The target was protein DGCR6 from the bdelloid rotifers (Bdelloidea), possibly a single domain of it. Its binding site was mostly helical, with hydrophobic side chains lying among polar and charged ones.

Target sequence: MNNQLDATQRREYLSKQLNNLIRDLPPKYQERYQQHGFRNQLISSLLDGTVFSIVQGLQEIQSLAEKNLSNERNRLVKITKEQENDLIRKHREDEQRCADRPQHLNLLQAANKRELEAFLKRTNEEQQRFDMKVILELDQKVLEQQTTLEKAGVPFMYATNKPNDVRLQMFTLEFIQKLSQSLPPSFNL

Starting nanobody (VHH) sequence: QLQLVESGGGLVQAGGSMRLSCAASGTTLFFAIGWHRQAPGKQRELVARIYALLTSYDDSVKGRFTISRDNTKNTVYLQMNSLKVEDTAVYYCAASTGSALFSARPAFDYWGQGTQVTVSS

Folding the sequences together gives this model.
Amino acid sequence: MNNQLDATQRREYLSKQLNNLIRDLPPKYQERYQQHGFRNQLISSLLDGTVFSIVQGLQEIQSLAEKNLSNERNRLVKITKEQENDLIRKHREDEQRCADRPQHLNLLQAANKRELEAFLKRTNEEQQRFDMKVILELDQKVLEQQTTLEKAGVPFMYATNKPNDVRLQMFTLEFIQKLSQSLPPSFNL
Amino acid sequence: QLQLVESGGGLVQAGGSMRLSCAASGTTLFFAIGWHRQAPGKQRELVARIYALLTSYDDSVKGRFTISRDNTKNTVYLQMNSLKVEDTAVYYCAASTGSALFSARPAFDYWGQGTQVTVSS
């Protein structure tokens, strides 16, 4: 307690804190943590503190990736808006040069409308492709997180997209993150 | 900035279906959407979540509710089938622009105003 906890004291601390977190779950999920020694395996995987560091690193990697994707999207939106404004300005200038020729002006206006509609369609499709890229990159990040935590020995962590599996993984990760935020200084090895 | 507007709520008979929409507007890219609900006298609860291609559901709605995303409309849907009186609540969509690991509860930074769903017997 005074300086550093030994392994037994760390286990007791984690056991108490984890039990408090599990108690807040619906009874069905509380039962899942009782099965097959899952709770004890989880505590054992956390004893040396390595998993806490791994989760923090994975969080930082995901945060940077998400920030970079957001910045890229904002840049593309800005560029597209500038191109739209330039196109509209060009159309206005060309129409002014035809203002005294009504039949030519009508044809020019129709062509300008079609060009703007084609631009807007193309840029919308580009945005949709970017947003799909975001989804796929984040899905790959999830796979890497599951695999990394599996290799670190976190129980019930493996590559999956089954909603029931993912739900339990979500609770487990939430618990690890909450425990990490509340570790006493004496917990560190 | 991100604004979330729920729509599609209302009154429906037990056994019926309803689809809620969460339209996102603004320039902010969001990564996770959660549908939450709050019944009278109860705490708000997460009902369904989508992050990238991953979905998850509360057990009380599993098999009856489906969350999906339409990127062409920047909209997330909650399809609610086989509705029960117990599903009566105000439903909120919420989005996260910050990172939590996919499997943890993200901090939801943006919340809609909510839409009432009332299921009559």
């Amino acid at each position: 307690m005074n300086n550093q906890l030994d392994a037994t004291q760390r286990r007791e601390y984690l056991s108490k804190q984890l039990n408090n977190l599990i108690r807040d779950l619906p009874p069905k999920y509380q039962e899942r943590y009782q099965q097959h020694g899952f709770r004890n395996q989880l505590i054992s995987s956390l004893l040396d503190g390595t998993v806490f560091s791994i989760v923090q690193g994975l969080q930082e990697i995901q945060s940077l990736a998400e920030k970079n994707l957001s910045n890229e999207r904002n840049r593309l939106v800005k560029i597209t808006k500038e191109q739209e404004n330039d196109l509209i300005r060009k159309h206005r200038e060309d129409e002014q040069r035809c203002a005294d020729r009504p039949q030519h002006l009508n044809l020019l206006q129709a062509a300008n409308k079609r060009e703007l509609e084609a631009f807007l369609k193309r840029t919308n499709e580009e945005q949709q492709r970017f947003d799909m890229k975001v989804i796929l990159e984040l899905d790959q990040k999830v796979l890497e997180q599951q695999t990394t935590l599996e290799k670190a020995g976190v129980p019930f962590m493996y590559a999956t997209n089954k909603p029931n599996d993912v739900r339990l993984q979500m609770f487990t990760l939430e618990f690890i993150q909450k425990l990490s935020q509340s570790l006493p200084p004496s917990f560190n090895l | 900035q991100l604004q979330l507007v729920e729509s599609g709520g209302g009154l429906v008979q037990a056994g019926g279906s309803m689809r809620l929409s969460c339209a996102a507007s603004g320039t902010t890219l969001f990564f996770a959407i959660g549908w939450h609900r709050q019944a009278p006298g109860k705490q708000r609860e997460l009902v369904a979540r989508i992050y990238a291609l991953l979905t998850s559901y509360d057990d009380s709605v599993k098999g009856r509710f489906t969350i999906s995303r339409d990127n062409t409309k920047n909209t997330v849907y909650l399809q609610m089938n086989s509705l029960k009186v117990e599903d009566t609540a105000v439903y909120y969509c919420a989005a996260s622009t910050g990172s939590a690991l996919f499997s943890a509860r993200p901090a939801f930074d943006y919340w809609g105003q909510g839409t009432q769903v009332t299921v009559s017997s």

Residues are numbered sequentially along each chain, not by an antibody scheme. In the starting design, the binder's CDR1 lay against the target's Glu66, Leu69, Arg73 and Val134. CDR2 covered the target helix bearing Ile135, Leu138 and Val142, and CDR3 reached the target's Gln145, Leu173 and Glu174. All structures and outcomes here came from computation, and none was measured in an experiment.

## Variant 1: A100G

The CDR3 edit A100G raised predicted affinity over the starting design and was carried forward. Ala100 had only grazed the target's Gln62, and Gly100 made similarly faint contact with Gln62, Glu66 and Met170. With so little packing gained, the benefit may have come from glycine's small size or backbone freedom.

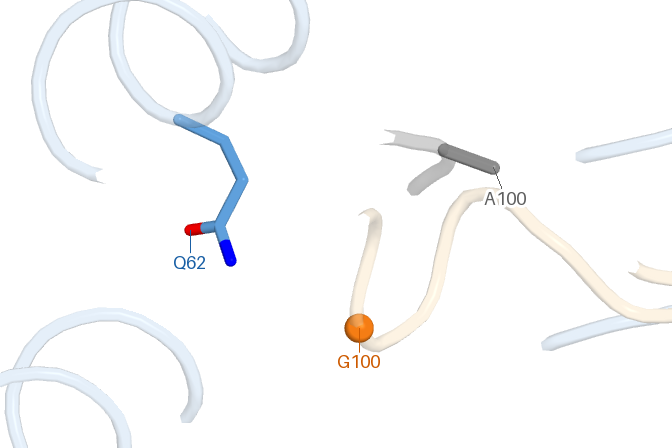
A100G beside target Gln62, with the old binder laid onto the new pose, the old side chain in gray, the new residue in orange and the target in blue. Only one of the repeated predictions is pictured each time, with dashes for its possible hydrogen bonds; a bond that most other predictions lack is treated as absent in the text.

## Variant 2: Y57F

Y57F, in CDR2, left predicted affinity about level with the best design so far and was not kept. Both rings rested on the target's Pro163, and Phe57 also made a backbone hydrogen bond to Arg167. The tyrosine hydroxyl therefore seemed to contribute little.

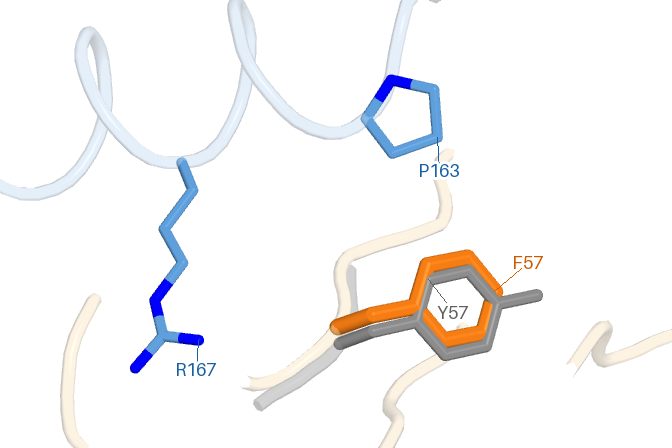
Y57F with target Pro163 and Arg167.

## Variant 3: L54S and G100R

Pairing L54S in CDR2 with G100R in CDR3 had a strongly negative predicted effect. Leu54 had packed against the target's Val142 and Val166, while Gly100 had hardly met the target. The variant could not be placed reliably, so its contacts were unknown. Lost hydrophobic packing, the bulk of arginine or both could have been responsible.

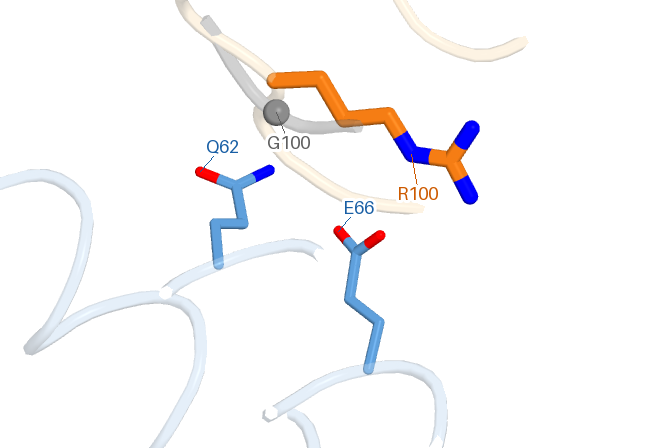
G100R with target Gln62 and Glu66.

## Variant 4: L53F and T55P

Predicted affinity fell sharply with the CDR2 edits L53F and T55P. Leu53 had lain against the target's Ile135 and Asp139, and Thr55 had brushed Pro163. No dependable pose emerged for the variant. A rigid ring might have fitted poorly, or proline might have distorted the loop, but neither edit was tested alone.

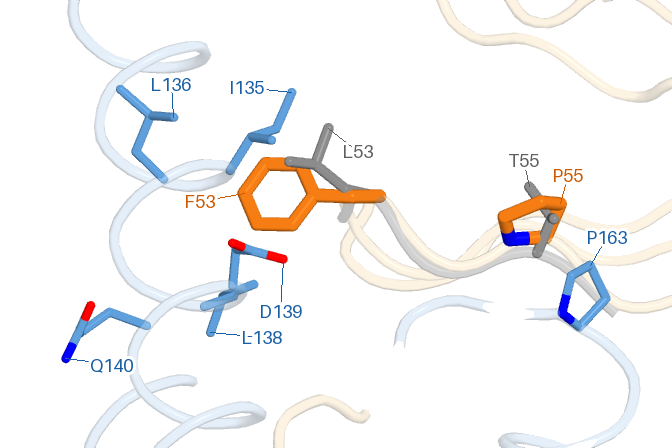
L53F and T55P laid onto the earlier design's pose, near target Ile135, Leu138, Asp139 and Pro163.

## Variant 5: F102T

For F102T in CDR3, the predicted effect was negative. Phe102 had spanned the target's Leu58, Gln59, Gln62, Gln145 and Leu173, whereas Thr102 reached only Leu173. A short, branched side chain apparently could not replace a ring that bridged several helices.

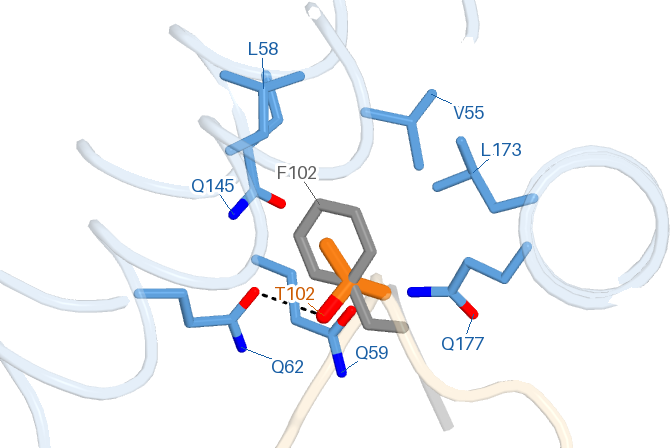
F102T among target Leu58, Gln59, Gln62, Gln145 and Leu173.

## Variant 6: Y51V

The CDR2 edit Y51V caused a large fall in predicted affinity. Tyr51 had hydrogen-bonded to the target's Gln62 and Glu66 while leaning on Leu138. Valine has neither the reach nor the hydroxyl for those bonds, which may explain why the variant's placement became uncertain.

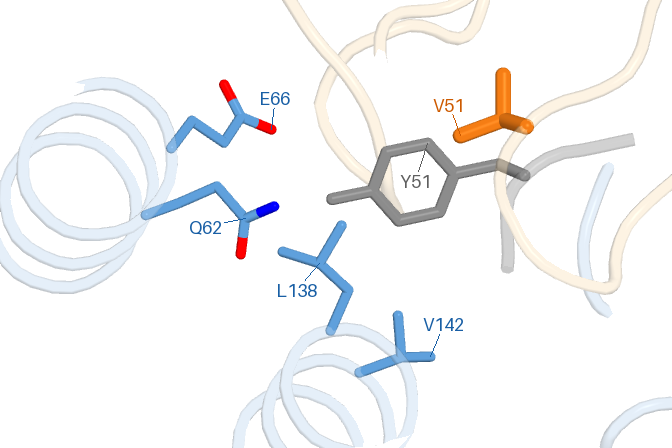
Y51V with target Gln62, Glu66, Leu138 and Val142.

## Variant 7: L29W and F31R

Together, the CDR1 edits L29W and F31R lowered predicted affinity greatly. Leu29 had touched the target's Leu69, Ser70, Arg73 and Val134, while Trp29 shifted to Asp131, Val134 and Ile135, hydrogen-bonding to Asp131. Phe31 had packed against the target's Glu66, Val134 and Leu138, but Arg31 found no stable partner. The new hydrogen bond evidently did not offset the other changes, though the cost could not be assigned to either edit.

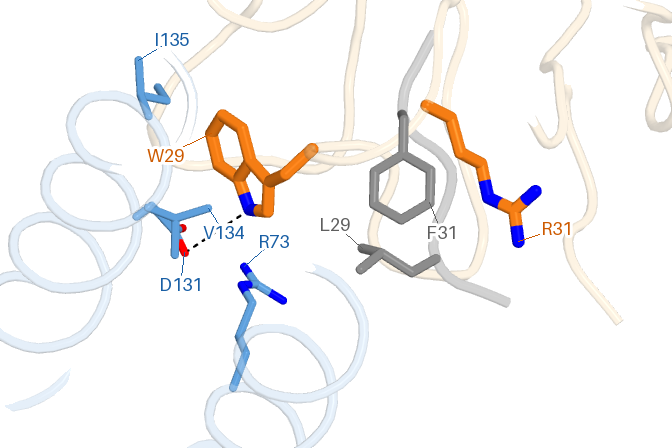
L29W and F31R with target Arg73, Asp131, Val134 and Ile135, the old binder laid onto the new pose.

## Variant 8: F31G

On its own, F31G had a strongly negative predicted effect. Glycine kept none of the ring's contacts with the target's Glu66, Val134 and Leu138. The binder's Phe30 moved onto target Leu69 and Val134, while its neighbor Leu29 lost target Leu69, Ser70 and Arg73. Removing the side chain entirely may have made CDR1 too flexible.

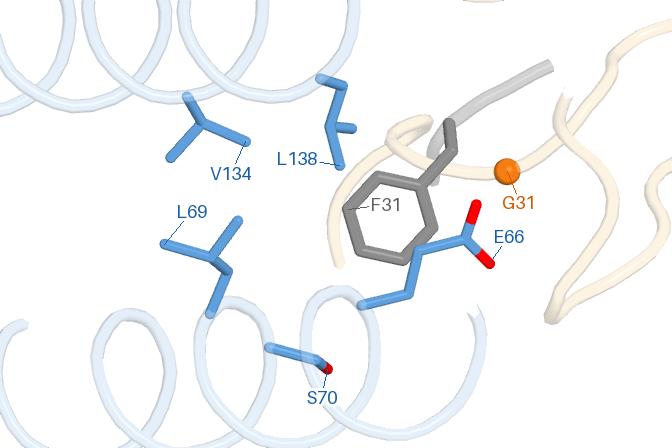
F31G with target Glu66, Leu69, Ser70, Val134 and Leu138.

## Variant 9: G100Y

With G100Y, predicted affinity dropped far below that of the best design so far. Tyr100 packed against the target's Met170, which glycine had only skimmed, but farther along CDR3 the binder's Arg105 lost its packing on target Glu174. Read alongside the alanine and arginine results, this suggested that the loop accommodated a side chain poorly at position 100.

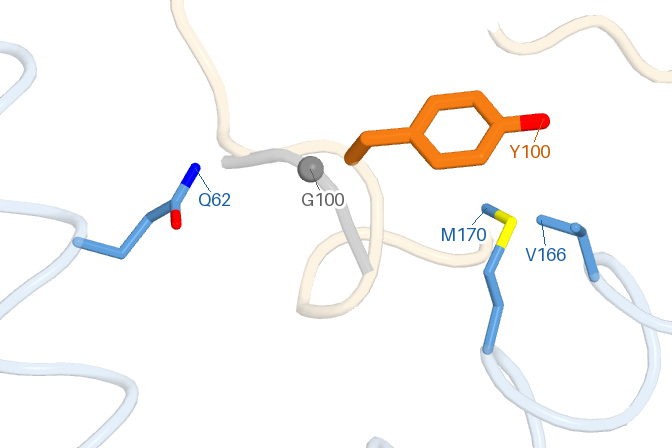
G100Y with target Gln62, Val166 and Met170.

## Variant 10: L101I

The predicted effect of L101I in CDR3 was neutral, so leucine stayed. Both isomers contacted the target's Val142, Met170 and Leu173. Neighboring contacts shifted, but this hydrophobic patch appeared indifferent to where the side chain branched.

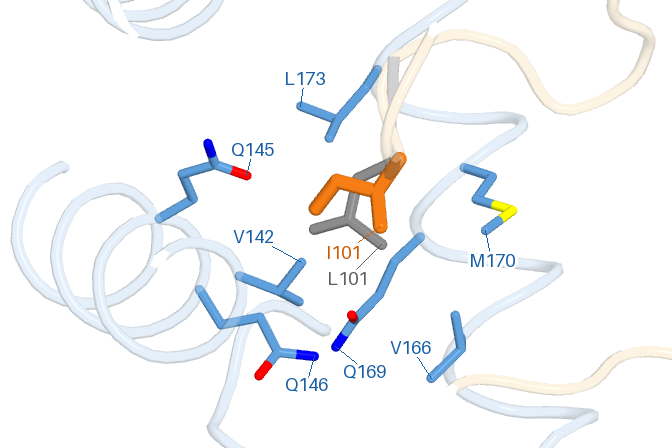
L101I at the target patch containing Val142, Met170 and Leu173.

## Variant 11: T55N and Y57L

Combining T55N and Y57L in CDR2 sent predicted affinity steeply down. Asn55, like threonine before it, made only glancing contact near the target's Pro163. Tyr57 had rested on that proline, whereas Leu57 merely brushed it and the target's Asn164 and Arg167. Aromatic rings stack well on proline, so losing the ring was a plausible cause, although T55N could not be excluded.

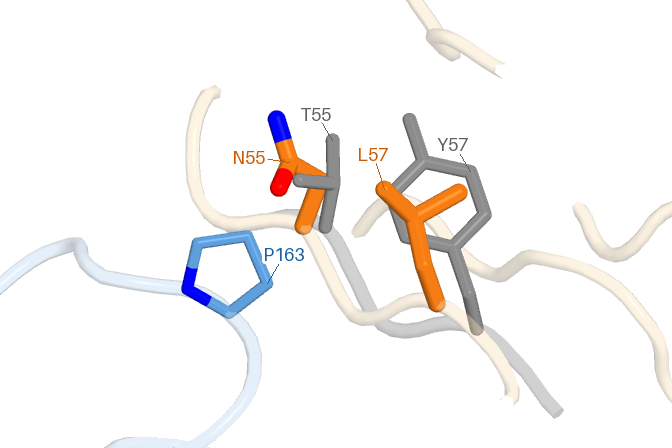
Y57L and T55N beside target Pro163.

## Variant 12: Y51N

Y51N had a large negative effect on predicted binding. Asn51 held no lasting contact, giving up tyrosine's hydrogen bonds to the target's Gln62 and Glu66 and its packing on Leu138. The binder's Leu53 also slid from target Ile135 and Asp139 to Val142 and Val166. Since valine had fared badly too, position 51 seemed to need tyrosine's combination of length, ring and polar tip.

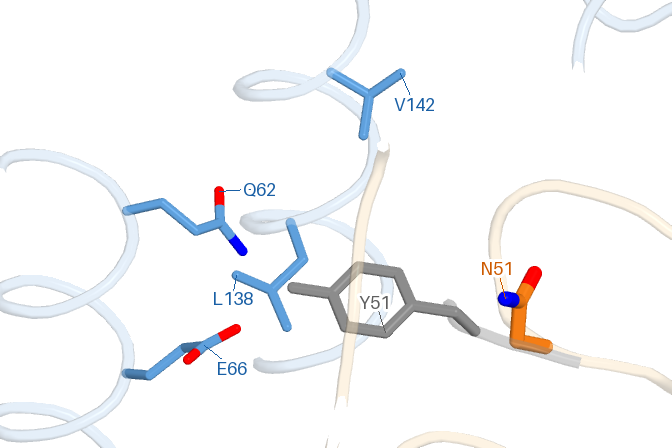
Y51N with target Gln62, Glu66, Leu138 and Val142.

## Variant 13: L53S and F102W

Predicted affinity rose with L53S in CDR2 and F102W in CDR3, and both joined A100G in the best design so far. Leu53 had packed against the target's Ile135 and Asp139. Ser53 instead hydrogen-bonded to Asp139 through both backbone and side chain, a natural match for a carboxylate.

Trp102 left the target's Leu58, Gln59 and Gln62 for Val142, Gln146, Gln169 and Met170, keeping Leu173 and hydrogen-bonding to Gln145. It thus occupied the patch previously held by the binder's Leu101. Either edit, or both, could have supplied the gain.

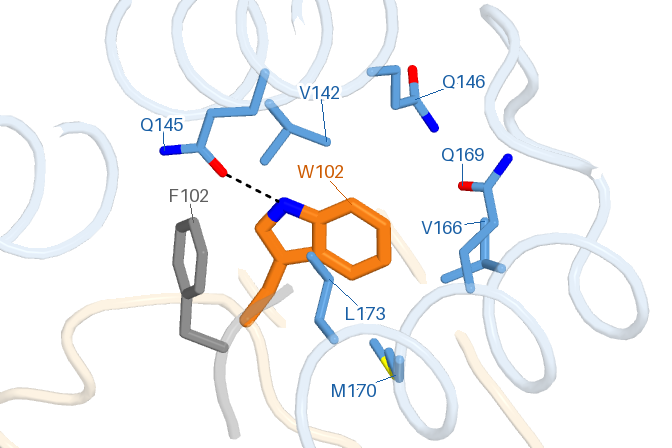
F102W among target Val142, Gln145, Gln146, Gln169, Met170 and Leu173.

## Variant 14: L29Y and A52L

Adding L29Y in CDR1 and A52L in CDR2 was strongly negative for predicted affinity. Tyr29 retained leucine's contacts with the target's Arg73 and Val134 but lost Leu69 and Ser70. Leu52 kept target Leu138 but lost Ile135, and the binder's Tyr51 came away from Leu138. Both larger side chains reached less of the target, suggesting a poor fit at one or both positions.

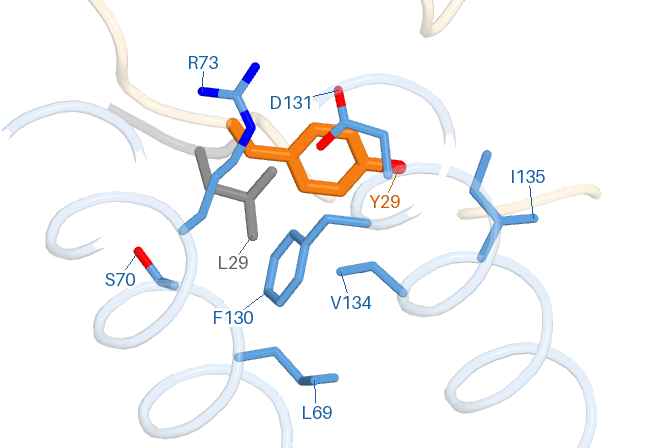
L29Y with target Leu69, Ser70, Arg73 and Val134.

## Variant 15: L54I and L101W

L54I in CDR2 and L101W in CDR3 had a positive predicted effect, and both were carried forward. Ile54 preserved leucine's contacts with the target's Val142, Asn161 and Val166. Leu101 had by now moved to the target's Leu58, Gln59 and Gln177. Trp101 returned to the patch of Val142, Gln146, Val166, Gln169, Met170 and Leu173 and hydrogen-bonded to Gln145, while the binder's Trp102 gained packing and a hydrogen bond with target Gln177.

Tryptophan offers a broad nonpolar face and a hydrogen-bond donor, which probably suited this mix of hydrophobic residues and glutamines. Its contribution was not separated from that of L54I, however.

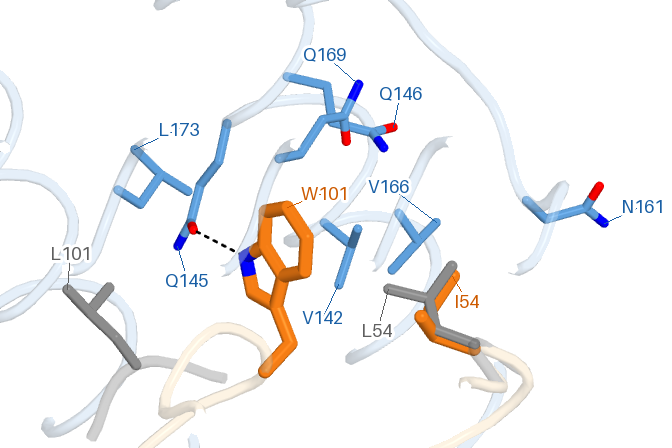
L101W and L54I with target Val142, Gln145, Asn161, Val166 and Leu173, the old binder laid onto the new pose.

## Variant 16: F31L

Predicted affinity was essentially unchanged by F31L, and the edit was not retained. Leu31 kept the ring's contacts with the target's Glu66 and Leu138 but not those with Leu69 and Val134. An aromatic side chain thus appeared dispensable at this CDR1 position.

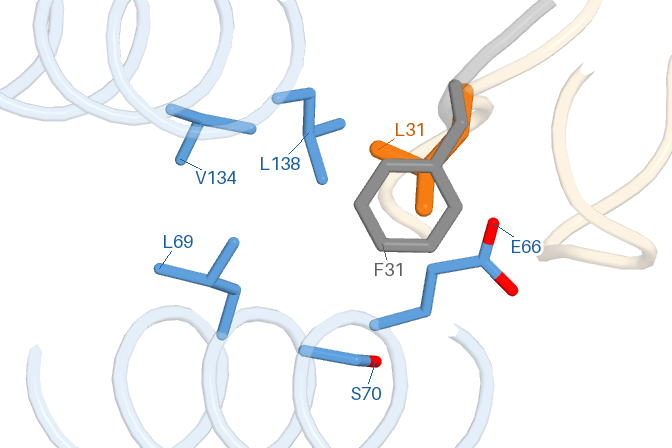
F31L with target Glu66, Leu69, Val134 and Leu138.

## Variant 17: F31N

F31N raised predicted affinity and was kept. Phe31 had packed against the target's Glu66, Leu69, Val134 and Leu138, yet Asn31 had no persistent contact. The binder's Leu29 left target Leu69 and gained Asp131 and Ile135, and its neighbor Phe30 lay on target Glu66, Leu69, Ser70 and Val134.

Asparagine may have favored a better arrangement of CDR1. Phe30 had also met the target in the much poorer glycine and arginine variants, so contacts alone did not explain the gain.

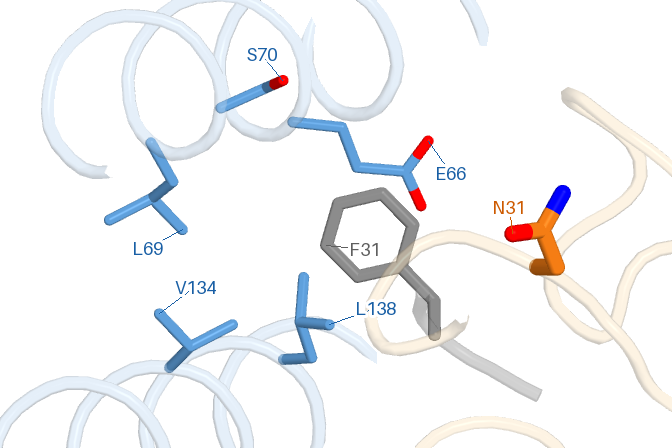
F31N with target Glu66, Leu69, Ser70, Val134 and Leu138.

## The final design

Variant 17 was the best overall, with predicted affinity far above that of the starting design. It carried F31N, L53S, L54I, A100G, L101W and F102W, and its interface was modelled with confidence.

Final sequence: QLQLVESGGGLVQAGGSMRLSCAASGTTLFNAIGWHRQAPGKQRELVARIYASITSYDDSVKGRFTISRDNTKNTVYLQMNSLKVEDTAVYYCAASTGSGWWSARPAFDYWGQGTQVTVSS

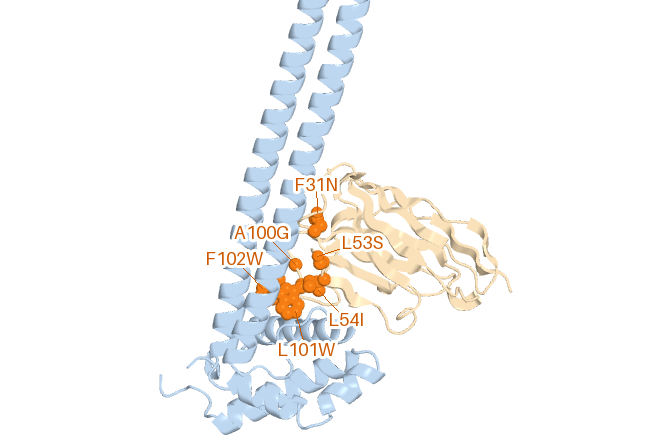
The whole final complex, with the target in pale blue, the binder in pale orange and the side chains that differ from the start as orange spheres.

## What this target wanted from a binder

In CDR3, the predictions favored glycine at position 100 followed by large aromatic residues. Trp101 covered the target's Val142, Met170 and Leu173 and hydrogen-bonded to Gln145, while Trp102 bridged Leu58, Gln59 and Leu173. Beyond them, the binder's Arg105 formed a salt bridge with target Glu174, though no edit tested its importance.

In CDR2, they favored tyrosine at 51 to reach the target's Gln62 and Glu66, and an aromatic ring at 57 against Pro163. Evidence from paired edits also pointed to a small residue at 52, a small hydrogen-bond donor at 53 facing target Asp139, and a branched hydrophobic residue at 54 against Val142 and Val166. In CDR1, the preferred arrangement had Leu29 and Phe30 packed around target Val134, with asparagine at 31.

The predictions disfavored shortening Tyr51, shrinking position 102, adding bulk at 100 and placing glycine at 31. Combinations that enlarged Leu29, or that put phenylalanine at 53 with proline at 55, also fared poorly. Extra size accompanied a gain only at positions 101 and 102, where the target offered a broad surface with polar partners nearby.